A glutamate stood on a helix in the middle of our site, its charge flanked by hydrophobic side chains. It belonged to the target, an HPt domain-containing protein from an unclassified Oleiphilus. Every structure and binding effect here came from computation, and none was measured at the bench.

The target sequence was: MSDQTSESQCIDMDKLTETFMNNMDIVKQVLSSFKGSFVTFEEEFLNAQQQGDTELMSRLAHGLKGSAGNIRASSLSAKAADLQHKIDLGEAPGLLAEEVISGLAALICEIDAVTTG

The starting antibody Fv, numbered sequentially along each chain, was: VH: EVQLQESGPSLVKPSQTLSLTCSVTGDSRLYSIRSWIRKFPGNKLEYMGYIDNAGDTAYHPSLKSRISITRDTSKNQYYLQLNSVTTEDTATYYCARSSADYWGQGTSVTVSS VL: DIVLTQSPATLSVTPGDSVSLSCRASQSVSDRLHWYQQKSHESPRLLIKYASTLESGIPSRFSGSGSGTDFTLSINSVETEDFGMYFCQQSYTDIATFGGGTKLEIK

Predicted complex (target, then binder):
């Protein structure tokens, strides 16, 4: 019994694998695609904020919410939803944006460990 | 490794402005909150406020009329300015990242005539 | 303002004892509650982030639990280097707040 994974694991791999009928090649493709789509998220979000483009900030947070959910990273998906809500209320992103960006960085590291090994 | 270091005067007279600098090294994060925290005599901690990379700030309500946090990203520095100080502002001042995953060494500031 | 109330204010123990420190928030902070240790003449050190996640480099005798309004820091088998101040902090709001602290001291 090697159930030593901490609650800090970002991806529910059992659920993700089940979603794709236990096809690990597809699972790894989906995870790699997620990384490719979001490796620039931090830069895009900062640039949008600096331009005062709250609609783009909201779309970026929304995209992260949906895509993190699709790869069963539910904690990050929930935090991205909270961030989108805060932006839609007209509030500065603040500590919540940093929390989301940090969580995304951790998720990308976990994807690297799973896909390249 | 992220490192933060405070600098500034250790003694300020009442009614003057306290000005502190935080120098940051080793932080590769583009979006990073820069905060100031102080510890009063008696071990009370107060989160004073922050500035982000876009220049947006948030301040403790009790300080909002006299605090300013600014940033110079080209120097990897950010600054605290606290106007109209009183002896009640005597504290150890820390710069920190985020809500405080990394702390500076702290600088002791005494407000006295 | 979210007020964090820590109890007890002082906890006197012998090395080897196991202890629990309490932090109660005046309203829900979800899991955005963090624990810090501060020894004399040192800066605070992050121990537990997000209620239960142990920070890298922190001994496994430290653990955290709780969510919402009631949080606990546990230290299994206190060691002499563990004596000092312990603070909880919430980051749910833009202006974080700290609890008043618990002093862990040798009996």

That glutamate, target Glu98, formed a salt bridge with heavy-chain Arg29. Nearby, heavy-chain Tyr31 lay against target Phe45, Leu46, Ala97 and Ile101, while heavy-chain Ile33 and Tyr50 covered target Gly94 and Leu95. Light-chain Arg32 paired with target Asp82 and Glu99, and light-chain Asp94 with target Lys86. Each step began from the best design so far, the parent sequence.

## Step 1: Around the glutamate

Heavy-chain p.Arg29Lys and p.Ser98Asp left predicted binding essentially unchanged, and the parent sequence stayed. Lysine kept the salt bridge to target Glu98 and added a hydrogen bond to target Ser102. Aspartate replaced a hydrogen bond to that glutamate with a nearby like charge.

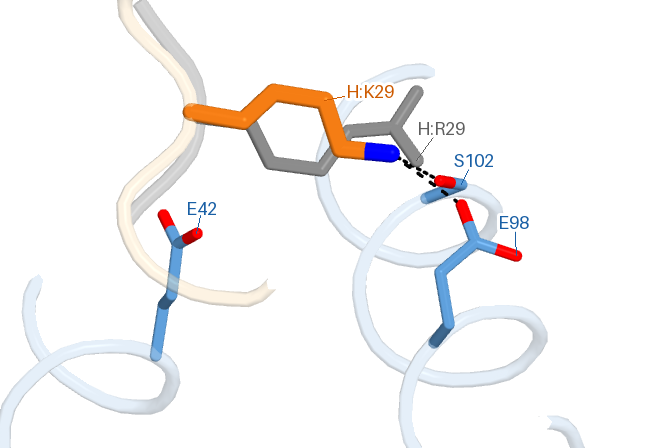
Heavy-chain p.Arg29Lys, old side chain gray and new orange, with target Glu42, Glu98 and Ser102 in blue. Each close-up shows one of several predicted models, with close polar atoms joined by dashes; a bond that most other predictions lack is treated as absent in the text.

## Step 2: Two charges and a ring

Heavy-chain p.Arg29Ser and p.Tyr31Leu, with light-chain p.Asp94Thr, were strongly disfavored by the calculation and dropped. No reliable pose emerged. Removing two salt-bridging groups and a broadly packed ring together probably cost too much of the interface.

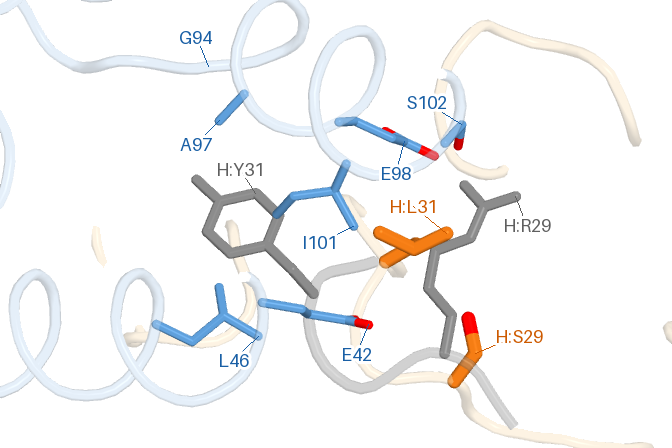
Heavy-chain p.Tyr31Leu and p.Arg29Ser, with target residues including Glu42, Leu46, Glu98 and Ile101.

## Step 3: A serine and a tyrosine

With heavy-chain p.Ser98Asp and light-chain p.Tyr50Thr, computed binding went up, and both entered the parent sequence. Threonine gave up tyrosine's packing against target Glu99, while light-chain Arg32 settled against target Lys79 and Leu96, and light-chain Asp31 hydrogen-bonded to target Ser75. Those gains may have outweighed the aspartate's like charge near target Glu98 and heavy-chain Tyr31's lost contact with target Gln49. Neither substitution was tested alone.

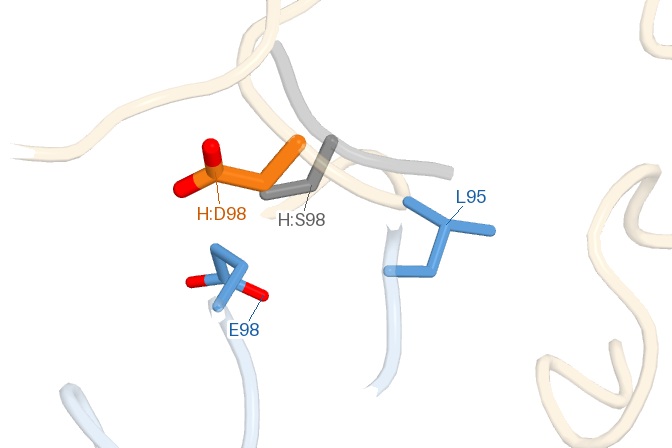
Heavy-chain p.Ser98Asp, with target Leu95 and Glu98.

## Step 4: Two phenylalanines

Heavy-chain p.Tyr31Phe and p.Ile33Phe, with light-chain p.Thr93Ser, sharply reduced predicted binding and were discarded. Both rings kept the earlier packing, and the serine only grazed target Leu95, as threonine had. Light-chain Arg32 left target Lys79, but the contacts hardly explained so large a fall.

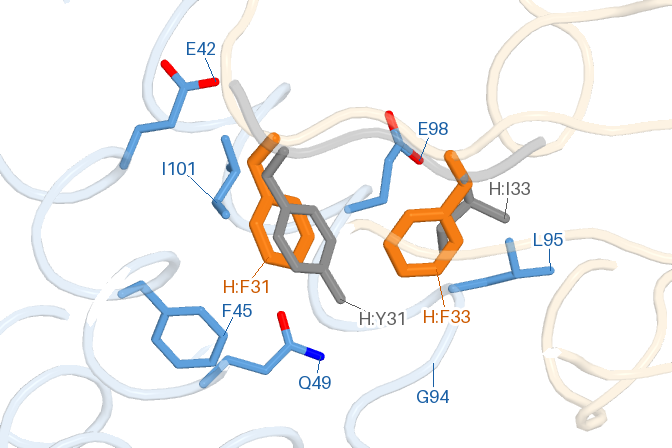
Heavy-chain p.Tyr31Phe and p.Ile33Phe, with target residues including Phe45, Gln49, Leu95 and Glu98.

## Step 5: A glycine and a charge reversal

Heavy-chain p.Ser99Gly and light-chain p.Asp94Arg made the antibody far less likely to bind, by the model, so neither was kept. Serine had rested on target Leu95, and aspartate had paired with target Lys86. The antibody now sat differently, its new arginine meeting target Asp25 and Gln29. Repulsion from the lysine may have contributed.

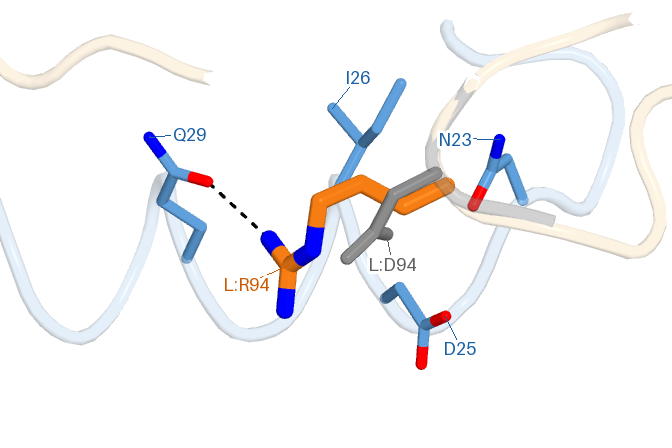
Light-chain p.Asp94Arg in an overlay of both designs, with target Asn23, Asp25, Ile26 and Gln29.

## Step 6: Valine, tyrosine and arginine

For heavy-chain p.Arg29Val and p.Leu30Tyr with light-chain p.Ser91Arg, computed binding fell steeply, and the parent sequence stood. The original residues had engaged target Glu98, Glu42 and Glu99, respectively. The variant could not be placed with confidence, leaving the cause unresolved.

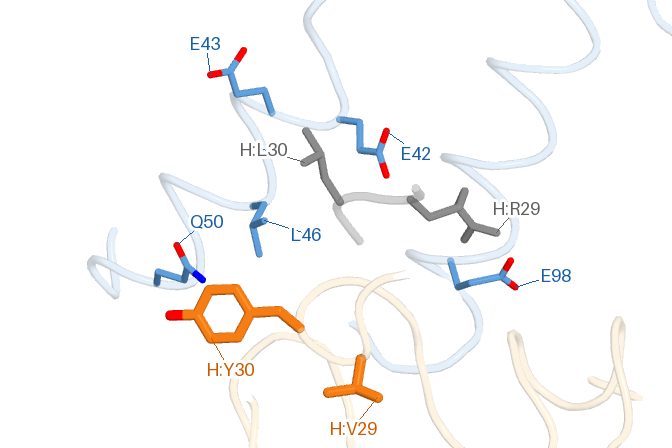
Heavy-chain p.Leu30Tyr and p.Arg29Val overlaid on the parent pose, with target Glu42, Glu43, Leu46, Gln50 and Glu98.

## Step 7: Amide to branched side chain

Heavy-chain p.Asn53Val improved predicted binding and was carried forward. Asparagine had leaned on target Leu46. Valine did too, but also reached target Gln49 and made a backbone hydrogen bond to target Gln50. Heavy-chain Tyr31 regained its hydrogen bond to target Gln49. A compact nonpolar side chain apparently suited the neighboring leucine better than an amide did.

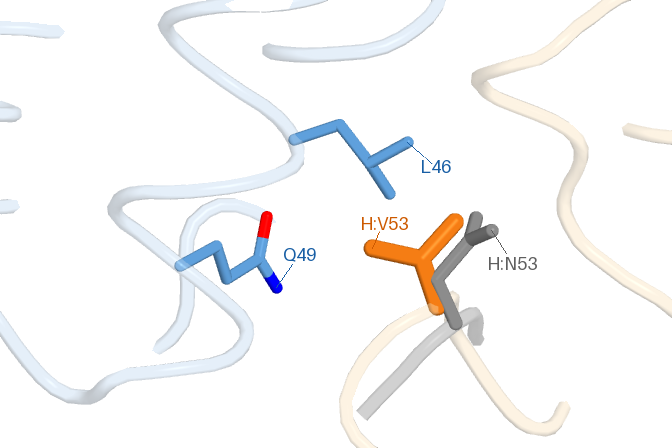
Heavy-chain p.Asn53Val, with target Leu46 and Gln49.

## Step 8: Proline and lysine

Heavy-chain p.Asp98Pro with light-chain p.Arg32Lys was heavily disfavored by the calculation and set aside. There was no trustworthy pose. Proline may have distorted its loop, or lysine may have failed to reproduce arginine's packing on target Lys79 and Leu96 and its salt bridge to target Glu99.

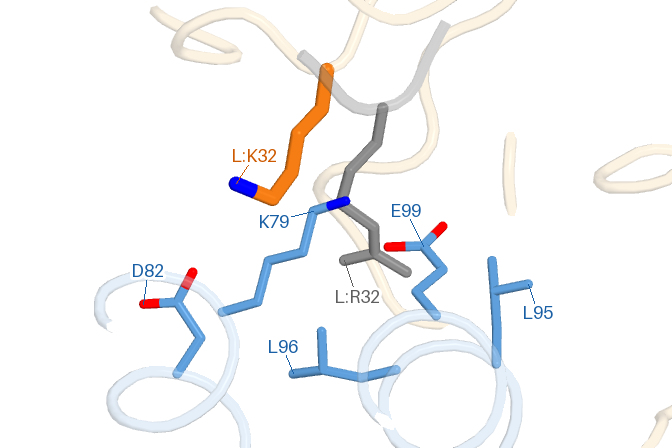
Light-chain p.Arg32Lys, with target Lys79, Asp82, Leu95, Leu96 and Glu99.

## Step 9: An added methyl group

After light-chain p.Ser91Thr, predicted binding was about the same, and serine stayed. Threonine preserved the hydrogen bond to target Glu99, and both it and heavy-chain Tyr47 gained packing against target Leu95. The extra contact brought no evident benefit.

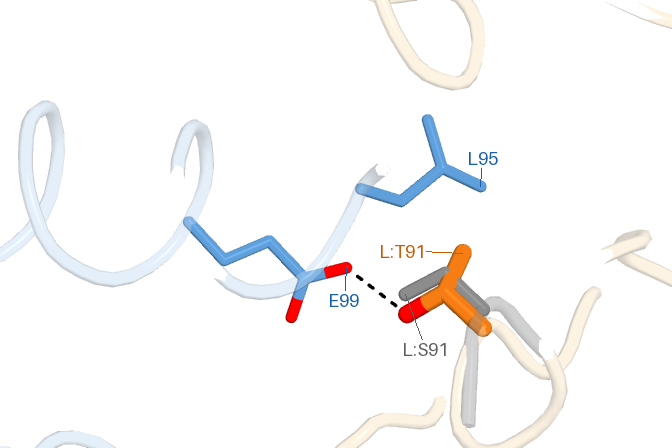
Light-chain p.Ser91Thr, with target Leu95 and Glu99.

## Step 10: An isomer and an amide

Heavy-chain p.Leu30Ile and p.Asp52Asn sent computed binding far down and were not retained. Leucine had packed against target Glu42 and Glu43, and aspartate had hydrogen-bonded to target Gln49. Altered branching or the lost charge might have mattered, but no dependable pose was available to inspect.

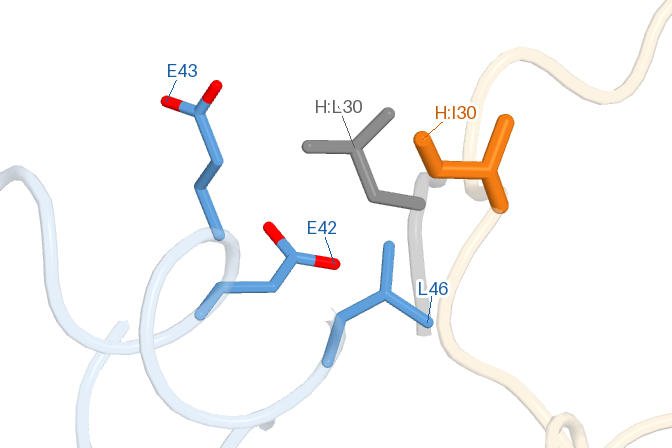
Heavy-chain p.Leu30Ile overlaid on the parent pose, with target Glu42, Glu43 and Leu46.

## Step 11: Leucine and glutamine

With heavy-chain p.Ile33Leu and light-chain p.Ser91Gln, predicted binding was greatly reduced, and the parent sequence held. Leucine touched target Gly94 and Leu95 but lost isoleucine's contact with target Glu98. Glutamine traded the hydrogen bond to target Glu99 for packing on Leu95. Light-chain contacts with target Ser75 and Lys79 were also lost, suggesting a wider disturbance.

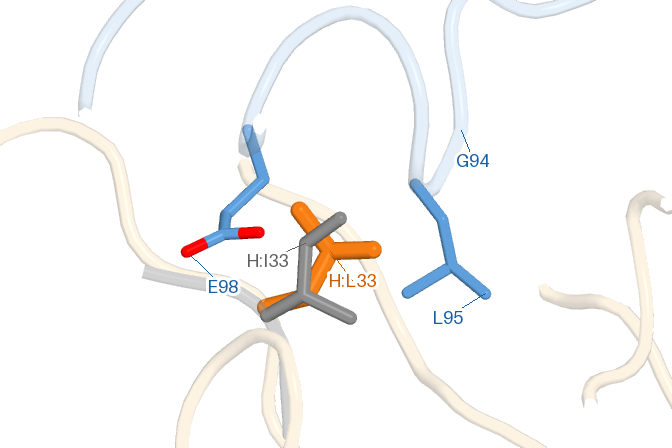
Heavy-chain p.Ile33Leu, with target Gly94, Leu95 and Glu98.

## Step 12: Three larger side chains

Heavy-chain p.Leu30Phe and p.Ser99His, with light-chain p.Ser52Met, were strongly disfavored by the calculation and left behind. Phenylalanine kept the backbone hydrogen bond to target Glu42 but lost leucine's packing. Histidine only brushed target Leu95, where serine had packed, and methionine found no steady partner. The added bulk seemed to fit poorly.

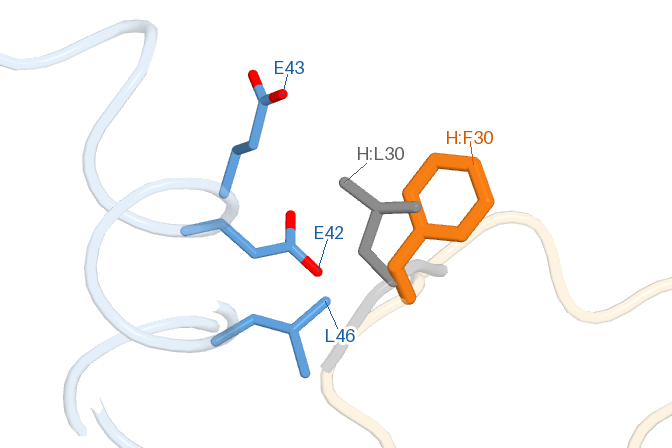
Heavy-chain p.Leu30Phe, with target Glu42, Glu43 and Leu46.

## Step 13: Near the target's amino terminus

Light-chain p.Thr53Lys left the antibody about as likely to bind, by the model, and was not adopted. Threonine had hydrogen-bonded to target Gln9; lysine lay against that residue and bonded to its backbone. Light-chain Lys49 also gained a hydrogen bond to target Ser102. The position appeared to accept either side chain.

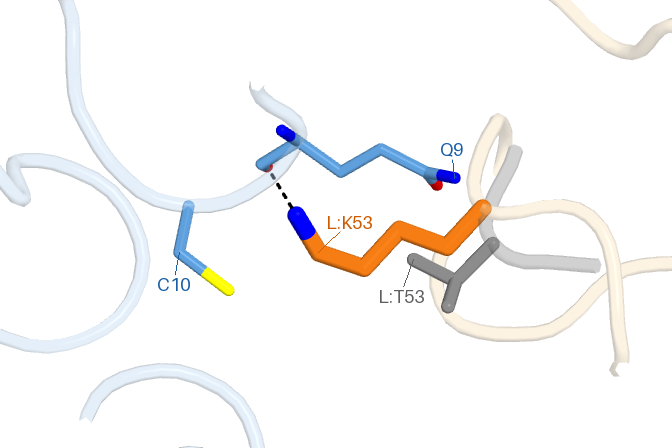
Light-chain p.Thr53Lys, with target Gln9 and Cys10.

## Step 14: Isoleucine to threonine

On its own, heavy-chain p.Ile33Thr drove computed binding sharply down, so isoleucine remained. Threonine hydrogen-bonded to target Glu98 but no longer packed against target Leu95. The pose shifted: heavy-chain Arg29 switched from target Glu98 to Glu42, which lost its contacts with heavy-chain Leu30. Isoleucine's nonpolar packing had probably held the loop in register.

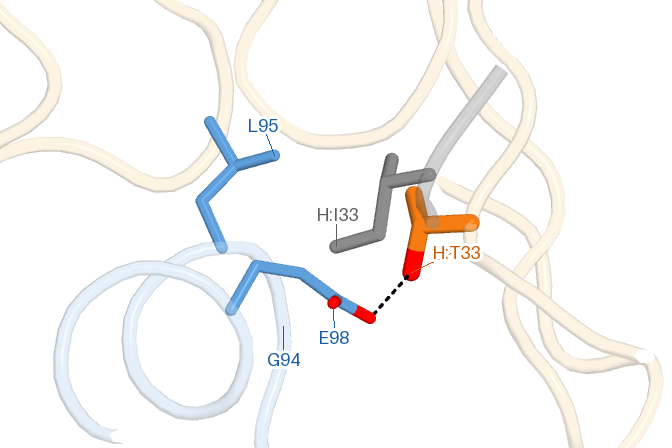
Heavy-chain p.Ile33Thr, with target Gly94, Leu95 and Glu98.

## Step 15: A longer acid and a glycine

Heavy-chain p.Asp52Glu and p.Ser99Gly greatly reduced predicted binding and were dropped. Glutamate kept the hydrogen bond to target Gln49, but glycine scarcely reached target Leu95, and heavy-chain Val53 lost its backbone bond to target Gln50. This glycine had also appeared in step 5, which cast suspicion on it without isolating it.

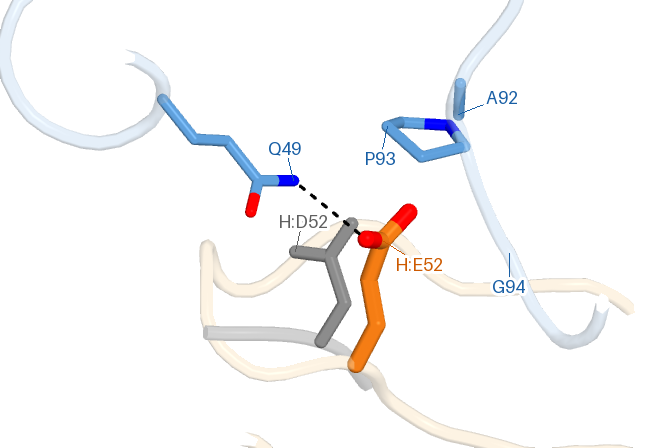
Heavy-chain p.Asp52Glu, with target Gln49, Ala92, Pro93 and Gly94.

## Step 16: Across the heavy-chain loops

Heavy-chain p.Arg29Lys, p.Asp56Gln and p.Ala100Gly were favored by the calculation and joined the parent sequence. Lysine kept the salt bridge to target Glu98, packed against it and hydrogen-bonded to target Ser102. Glutamine bonded to target Gln49, whereas aspartate had lacked a steady partner, and heavy-chain Tyr47 met target Leu95. Neither the alanine nor the glycine made lasting target contact. The lysine had brought no net gain in step 1, in different company, so the credit belonged to the combination.

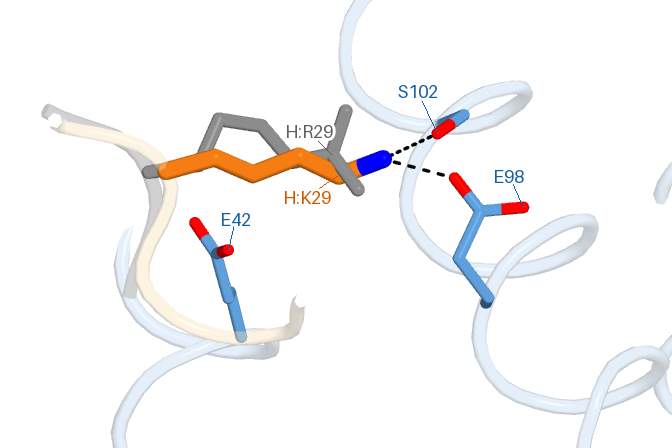
Heavy-chain p.Arg29Lys, with target Glu42, Glu98 and Ser102.

## What the predictions favored

Step 16 gave the best design overall, with predicted binding far above the start. It carried heavy-chain p.Arg29Lys, p.Asn53Val, p.Asp56Gln, p.Ser98Asp and p.Ala100Gly, plus light-chain p.Tyr50Thr.

Its sequence was: VH: EVQLQESGPSLVKPSQTLSLTCSVTGDSKLYSIRSWIRKFPGNKLEYMGYIDVAGQTAYHPSLKSRISITRDTSKNQYYLQLNSVTTEDTATYYCARDSGDYWGQGTSVTVSS VL: DIVLTQSPATLSVTPGDSVSLSCRASQSVSDRLHWYQQKSHESPRLLIKTASTLESGIPSRFSGSGSGTDFTLSINSVETEDFGMYFCQQSYTDIATFGGGTKLEIK

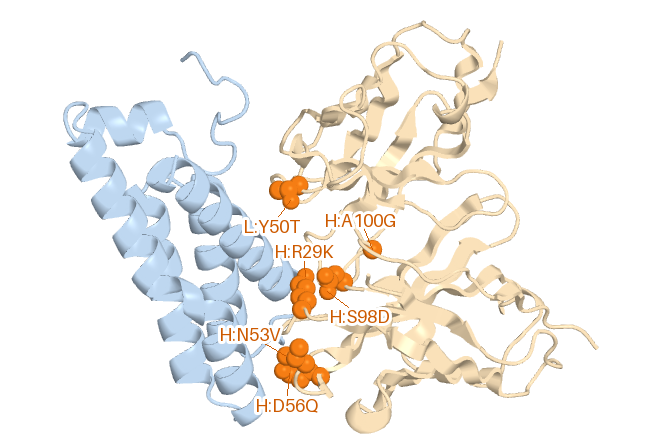
The whole final complex, target pale blue and antibody pale orange, with side chains that differ from the start as orange spheres.

So what did this target want? The predictions favored a hydrophobic center: heavy-chain Tyr31 against target Phe45, Leu46 and Ile101, heavy-chain Ile33 and Tyr50 on target Leu95, and a compact valine at heavy-chain 53 beside target Leu46. Heavy-chain Leu30 held target Glu42, while polar heavy-chain Asp52 and Gln56 hydrogen-bonded to target Gln49.

Around that center, the favored designs mostly matched charges. Lysine or arginine at heavy-chain 29 faced target Glu98, light-chain Arg32 and a small hydroxyl residue at light-chain 91 faced target Glu99, and light-chain Asp31 and Asp94 faced target Lys79 and Lys86. Heavy-chain Asp98, beside target Glu98, was the tolerated exception.

The clearest thing to avoid was a smaller, polar residue at heavy-chain 33. The predictions also went against replacing heavy-chain Leu30, Tyr31, Asp52 or Ser99, replacing light-chain Arg32 or Asp94, and placing a long side chain at light-chain 91, although those warnings came only from combined substitutions.